# Substitutions in a nanobody against a STAS domain protein

The target is a STAS domain-containing protein from Pseudomonadota, and the sequence used here may be one domain of a larger protein.

Target sequence: MALTRNVSADGKVVTIKINGRFDFSVHQEFREAYDANCGKASDFVLDLANTEYIDSAACGMLLVFRDAVGGNNANISIANANHEIVRTLTMLQFHKMFKIA

The binder is a nanobody (VHH) of 117 residues.

Starting design: QLQLVESGGGLVQAGGSMRLSCAASGSIFDDLMGWHRQAPGKQRELVAAITGGFIGYDDSVKGRFTISRDNTKNTVYLQMNSLKVEDTAVYYCARILIVGGRGSSYWGQGTQVTVSS

Computed backbone of the complex, before any changes:
Amino acid sequence: MALTRNVSADGKVVTIKINGRFDFSVHQEFREAYDANCGKASDFVLDLANTEYIDSAACGMLLVFRDAVGGNNANISIANANHEIVRTLTMLQFHKMFKIA
Amino acid sequence: QLQLVESGGGLVQAGGSMRLSCAASGSIFDDLMGWHRQAPGKQRELVAAITGGFIGYDDSVKGRFTISRDNTKNTVYLQMNSLKVEDTAVYYCARILIVGGRGSSYWGQGTQVTVSS
């Protein structure tokens, strides 16, 4: 599975895990993953532990995701990303919009 | 050859409008293009970004600023409306290239925007 989704027992934390390539090919699955709990969840975790690749389309998808789940009120963590992905996201100033662990 | 040249900055009264342009020396079709700003004593912050069909804005400028792109001219624009004194900053155009999972950033020289009350 290129993308898996897990919801905490109380429904408040949604974890989205991307396996392999984070690019436009997962666009529909990614949108469906966060839209399903948009009104119920308070926290979103994007788990990139198994993510090997990210491109500019994926970075655009992250911006749409943030707007969809609350904008200024969004609580989104990007977890377990490798060094190169963290560097890329930091160059984009995404650390100001997402909590990057 | 990745040159970015900003233009369009200057002095404007609060409530006014201004359009910034960023001309790139090569194709920007697949790139993440963005506008950042740095006010005196503050860190540089993302204002707006565009890639493919995706557009994003910092919450402080939503509804007032519009980013757009003309791929035939390799130019990115920032239309700024309802300007506030708080928008005063040097505005930088940025191009992020992601090749094989590696990101490289390219920045213009910046253009000063000053909003007077």

The site on the target is mostly helical. It has nonpolar residues such as Ala57, Met61, Leu63, Val64, Met91 and Leu92, along with the acidic Asp67 and Glu84. Target loops add Phe24, Tyr53 to Asp55, Gly70 to Asn73, and Gln93. Numbering is sequential along each chain and follows no antibody scheme.

All structures and binding effects here are computed rather than measured, and they may be mistaken. Each mutant is made from the baseline, the best design so far, and compared with it. The first baseline is the starting design, which has no reliable placement on the target.

## G100I

G100I vs. the baseline: predicted weaker. This CDR3 substitution replaces flexible glycine with a bulky, β-branched side chain. Neither design is placed reliably, so contacts cannot explain the result. The loop may need a backbone shape that isoleucine adopts poorly. The binder keeps Gly100.

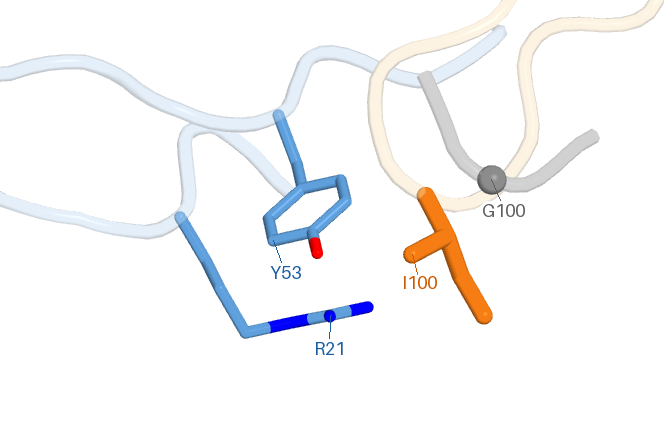
G100I with target Arg21 and Tyr53, showing the old side chain in gray, the new one in orange and target residues in blue. The close-ups each come from a single predicted structure, whose polar contacts are dashed; some don't hold up in repeat predictions, and the text doesn't count them.

## D30Y/G101H

With D30Y/G101H, the nanobody is predicted to rank below the baseline as a binder. CDR1 trades a negative charge for an aromatic ring, and a CDR3 glycine gains an imidazole. The binding geometry stays uncertain, and the loss cannot be assigned to either substitution. Both are dropped.

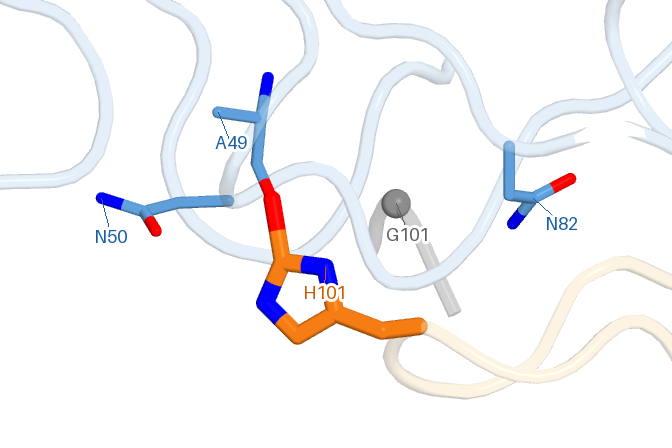
G101H with target Ala49, Asn50 and Asn82, the old binder overlaid on the new pose.

## G103D

G103D seems to hurt predicted binding. Aspartate restricts the CDR3 backbone and adds a charge that is costly to bury, but without a dependable complex the cause remains open. The binder keeps Gly103.

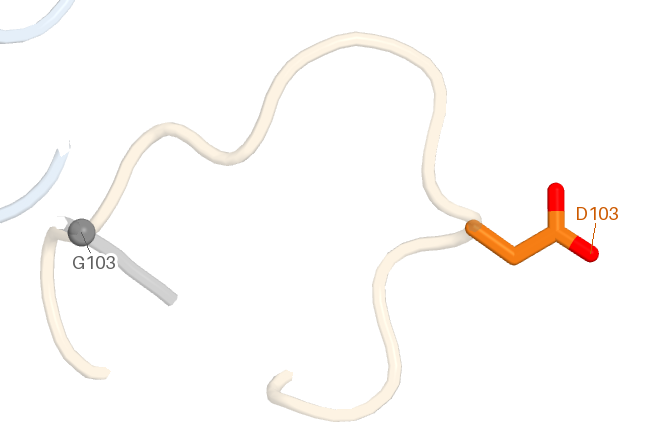
G103D with the old binder overlaid on the new pose and no target residue near enough to draw.

## F54M/I96P

I'd call F54M/I96P a predicted loser for binding the target. A flexible thioether replaces an aromatic ring in CDR2, while proline constrains the backbone near the base of CDR3 and removes an amide hydrogen. There are no trustworthy contacts, and the two effects cannot be separated here. The baseline stands.

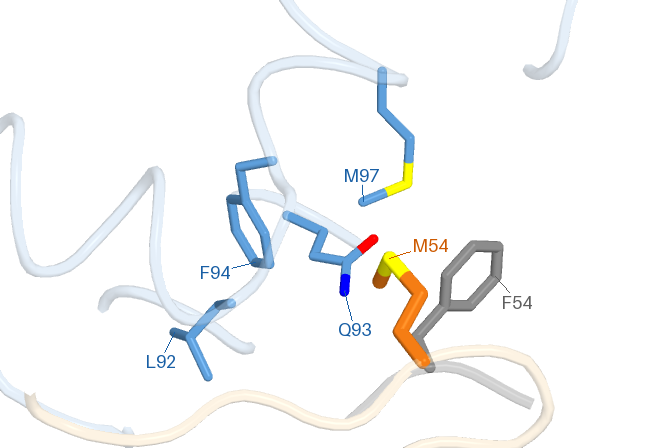
F54M with target Leu92, Gln93, Phe94 and Met97, the old binder overlaid on the new pose.

## D31N/G101R

D31N/G101R vs. the baseline: computed to bind more weakly. Neutralizing a CDR1 aspartate and adding a CDR3 arginine makes the binder more positive. Its placement remains unresolved, and either change could be responsible. Neither is kept.

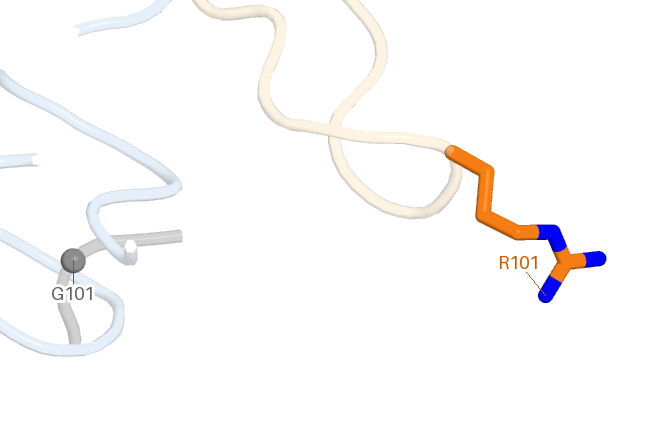
G101R with the old binder overlaid on the new pose and no target residue in drawing range.

## G56V

With G56V, the nanobody is expected to rank alongside the baseline as a binder. Valine adds a branched nonpolar group to CDR2, but the binder still does not settle into a clear orientation. The baseline keeps Gly56.

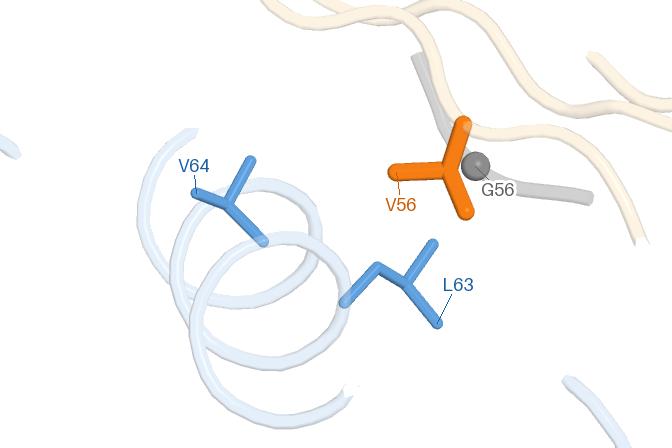
G56V with target Leu63 and Val64.

## D31K

D31K appears to hurt modelled binding. It reverses a charge in CDR1, with no reliable contacts before or after. D31N/G101R also removes this aspartate, so its charge may be useful, though only this mutant isolates the position. The binder keeps Asp31.

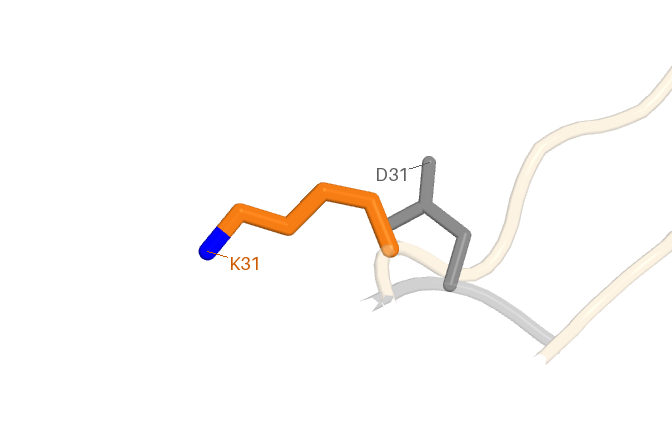
D31K, with no target residue close enough to show.

## G53E/G103A

I'd call G53E/G103A neutral for predicted binding. CDR2 gains a carboxylate and CDR3 a methyl group, and the complex stays poorly defined. Both changes may be harmless, or their effects may cancel. Neither is carried forward.

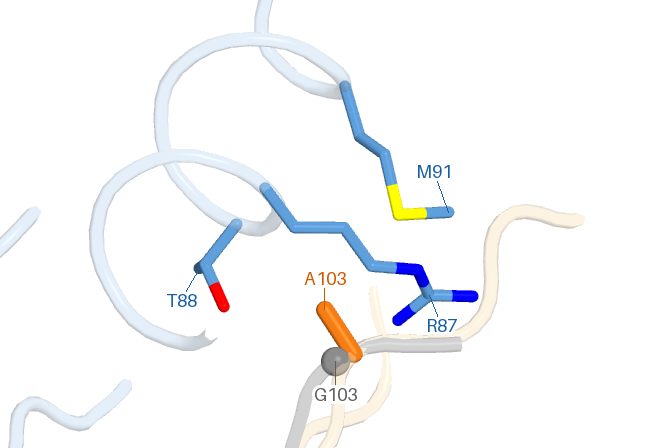
G103A with target Arg87, Thr88 and Met91.

## G103Y

G103Y vs. the baseline: weaker in the prediction. Tyrosine puts a large ring into CDR3. Since aspartate also fares poorly here, the trouble may be size or lost flexibility, although no dependable contacts confirm it. The substitution is dropped.

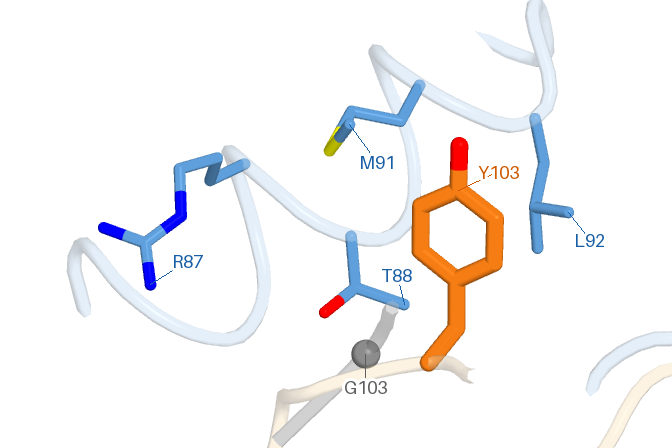
G103Y with target Arg87, Thr88, Met91 and Leu92.

## D30N/D31Y

With D30N/D31Y, predicted binding falls below the baseline. The adjacent CDR1 aspartates become an amide and an aromatic residue, and the placement is again uncertain. Every mutant so far that removes either aspartate ranks lower, but contacts offer no reason. Both aspartates stay.

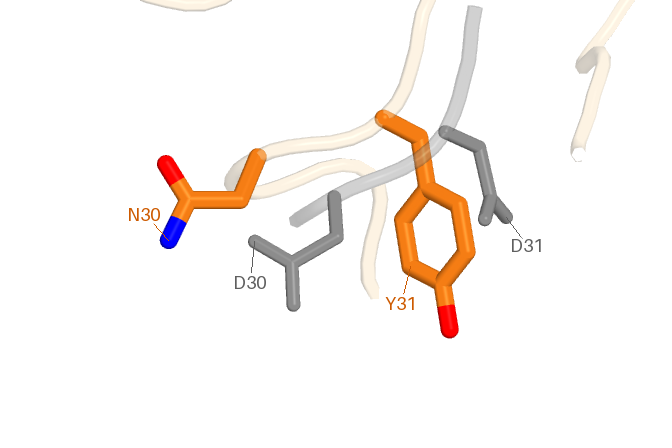
D30N/D31Y, with no target residue near enough to draw.

## G103L

G103L seems to hurt computed binding. Nonpolar leucine now joins aspartate and tyrosine as an unfavorable replacement at this CDR3 position. Their differing chemistry suggests limited room or a backbone preference, an inference made without a reliable complex. The baseline is unchanged.

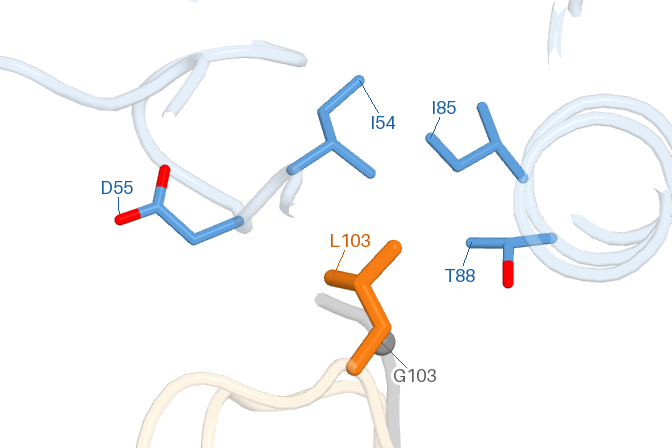
G103L with target Ile54, Asp55, Ile85 and Thr88, the old binder overlaid on the new pose.

## F54M/G56A

I'd call F54M/G56A a predicted winner for binding the target. The binder, previously without a clear placement, now has a defined one. In its CDR2, Met54 nestles among target Phe24, Ala57, Gly60, Met61 and Val64, while binder Ala56 rests against target Leu63.

Methionine's flexible chain plausibly follows this nonpolar surface, where the small target residues Ala57 and Gly60 leave room, and alanine supplies a compact hydrophobic contact. Neither substitution is tested alone, so the credit belongs to the pair. The earlier loss with F54M/I96P could reflect the proline or the absence of binder Ala56. F54M/G56A becomes the baseline.

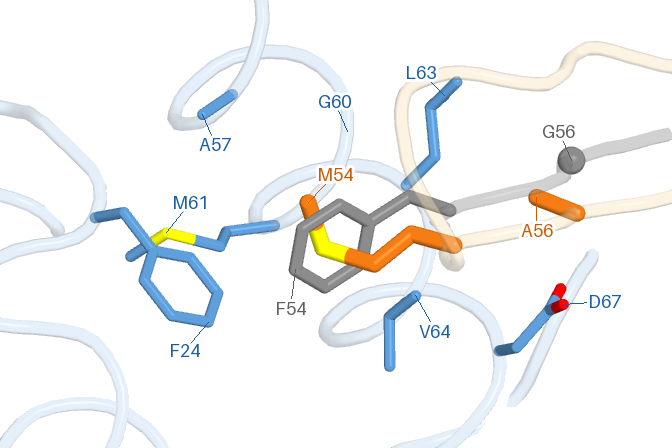
F54M/G56A with target Phe24, Ala57, Gly60, Met61, Leu63, Val64 and Asp67.

## G103A

G103A vs. the baseline: predicted equivalent. The backbone of binder Gly103 hydrogen-bonds to target Arg87 and Thr88, whereas alanine simply leans against that threonine. The new packing may offset the lost hydrogen bonds. A methyl group seems tolerable where larger side chains were not, though those were tried in the starting design. The binder keeps Gly103.

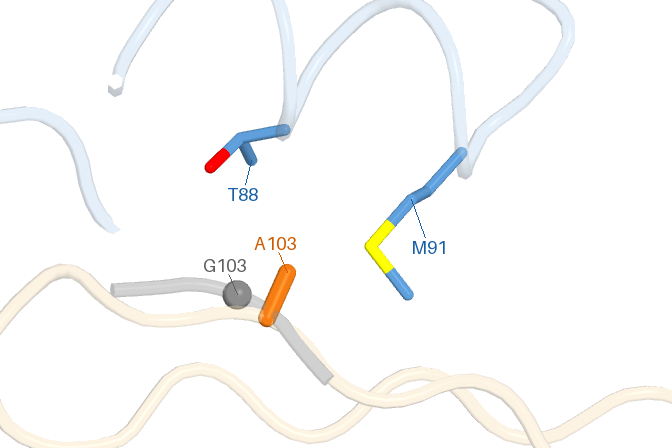
G103A with target Thr88 and Met91.

## R102K

With R102K, the nanobody is predicted to rank alongside the baseline. In CDR3, Arg102 forms a salt bridge with target Glu84 but also lies near the positive target Arg87. Lysine touches Glu84 without the salt bridge or the close like charge, and binder Ile96 gains contact with target Met91. These gains and losses may roughly balance. The binder keeps Arg102.

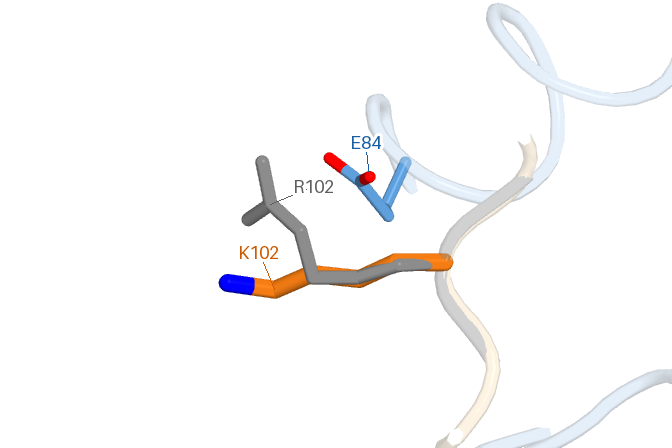
R102K with target Glu84.

## Y57K

Y57K looks harmful to predicted binding. In CDR2, Tyr57 only grazes target Asp67. Lysine might seem a natural partner for that acid, yet the mutant loses its defined placement. So slight a contact does not explain the loss, and the ring may instead support the binder's own structure. Tyrosine stays.

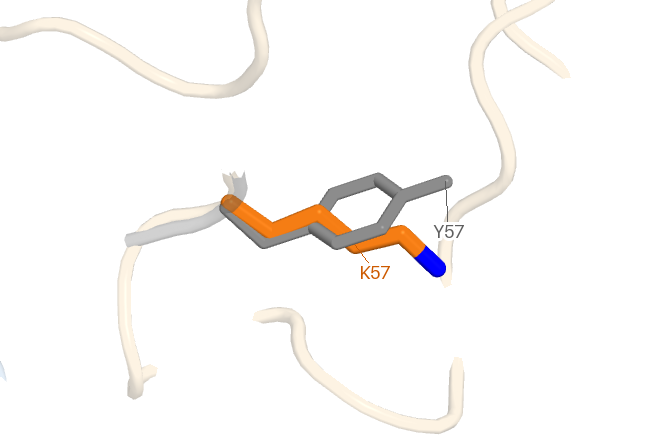
Y57K, with no target residue in drawing range.

## I96F

I'd call I96F a winner for modelled binding. Both the old isoleucine and the new phenylalanine, near the base of CDR3, sit against target Leu92. The partner is unchanged, so the gain may come from a broad ring covering this nonpolar spot more fully. I96F joins F54M/G56A in the baseline.

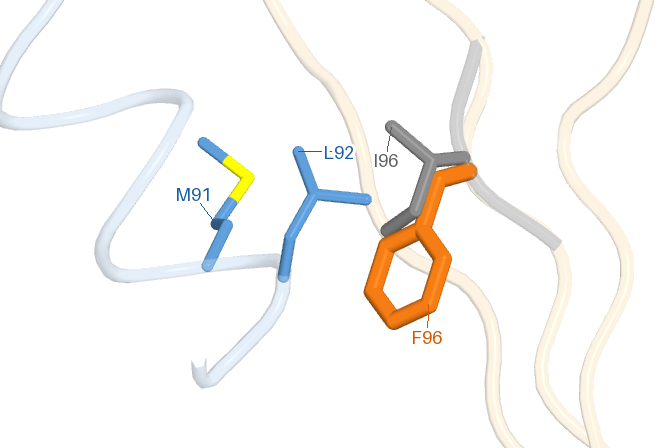
I96F with target Met91 and Leu92.

## F96V

F96V vs. the baseline: expected to bind more weakly. Valine still reaches target Leu92, but it offers much less nonpolar surface than phenylalanine. Together with the isoleucine result, this suggests that filling the space matters more than merely making contact. The binder keeps Phe96.

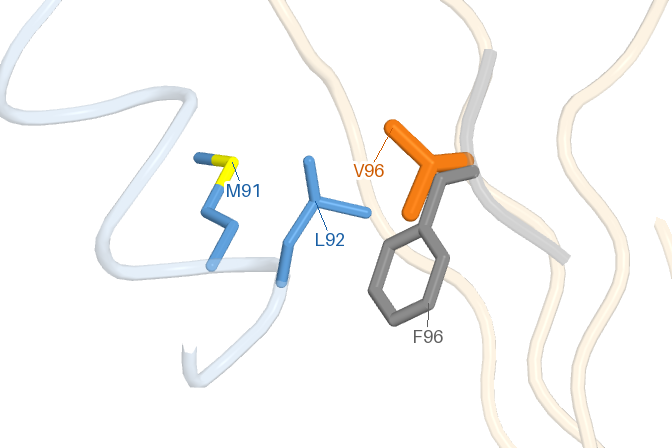
F96V with target Met91 and Leu92.

## F96Y

With F96Y, the nanobody is predicted to rank far below the baseline as a binder. Its Phe96 lies against target Leu92, whereas the tyrosine mutant can no longer be placed reliably. The only chemical difference is a hydroxyl, which may clash or be buried without a hydrogen-bond partner. Size and aromaticity alone do not appear sufficient. Phenylalanine stays.

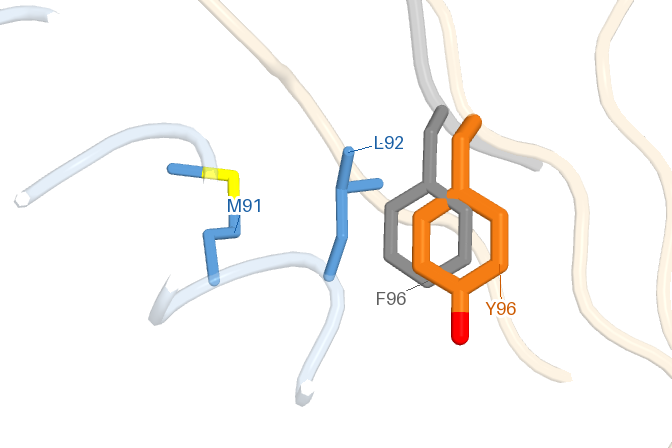
F96Y with target Met91 and Leu92.

## L97N

L97N seems to help predicted binding. In CDR3, Leu97 has no consistent target contact, and Asn97 only brushes target Ser56. The larger change is next door, where binder Ile98 gains backbone hydrogen bonding to target Ser56, including a main-chain pairing, and comes to rest against target Cys59.

Some contacts disappear. Binder Leu32 leaves target Leu92, binder Trp107 leaves target Gln93, and binder Gly103 loses its hydrogen bond to target Arg87. The benefit is probably indirect, with asparagine favoring a loop shape that presents the neighboring backbone to the target. L97N is carried forward.

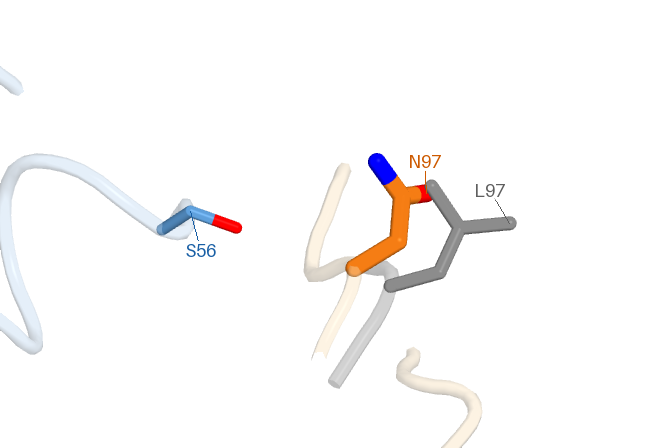
L97N with target Ser56.

## F54M/G56A/I96F/L97N

The best design overall carries F54M/G56A/I96F/L97N. It ranks far above the starting design in predicted binding, and its modelled interface is moderately confident.

Final design: QLQLVESGGGLVQAGGSMRLSCAASGSIFDDLMGWHRQAPGKQRELVAAITGGMIAYDDSVKGRFTISRDNTKNTVYLQMNSLKVEDTAVYYCARFNIVGGRGSSYWGQGTQVTVSS

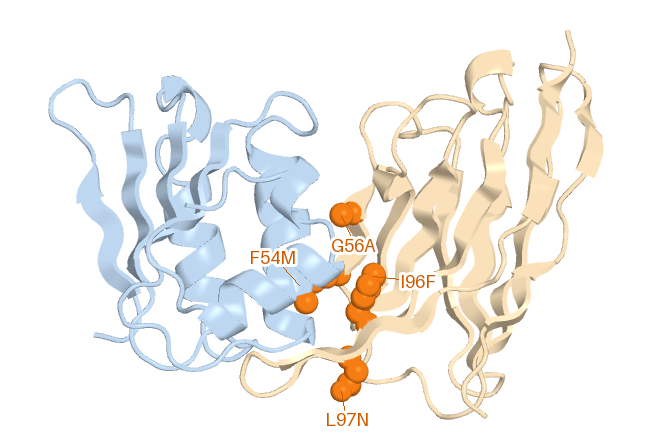
The whole final complex, with the target in pale blue, the binder in pale orange and the F54M/G56A/I96F/L97N side chains as orange spheres.

## What this target wants from a binder

The predictions favor nonpolar side chains fitted to the target's helical surface. In CDR2, the favored pair is a flexible Met54, lying against target Phe24, Ala57, Gly60, Met61 and Val64, and a small binder Ala56 against target Leu63. In CDR3, Phe96 covers target Met91 and Leu92, where a large ring without a polar group does best among the residues tried.

They also favor a CDR3 that offers its backbone, apparently helped by the small, polar Asn97. Binder Ile98 hydrogen-bonds to target Ser56 and makes close contact with target residues including Ile54, Cys59, Thr88 and Leu92. Binder Gly100 and Gly101 pair with the backbone of target Ile54, which may explain why the mutants replacing them rank lower. Farther along, binder Arg102 forms a salt bridge with target Glu84, although lysine does about as well, and binder Ser105 meets target Met91.

Positions that were never varied complete the modelled interface. Binder Leu46 lies against target Leu63 and Met97, binder His36 touches target Gln93, binder Asp58 and Asp59 hydrogen-bond to target Asn72, and binder Lys62 forms a salt bridge with target Asp67.

On the binder, the predictions argue most strongly against tyrosine at position 96. They also disfavor valine there, lysine at 31 or 57, isoleucine at 100, and the side chains larger than alanine tried at 103. On less direct evidence from paired substitutions, they favor keeping binder Asp30 and Gly101 and avoiding proline at 96.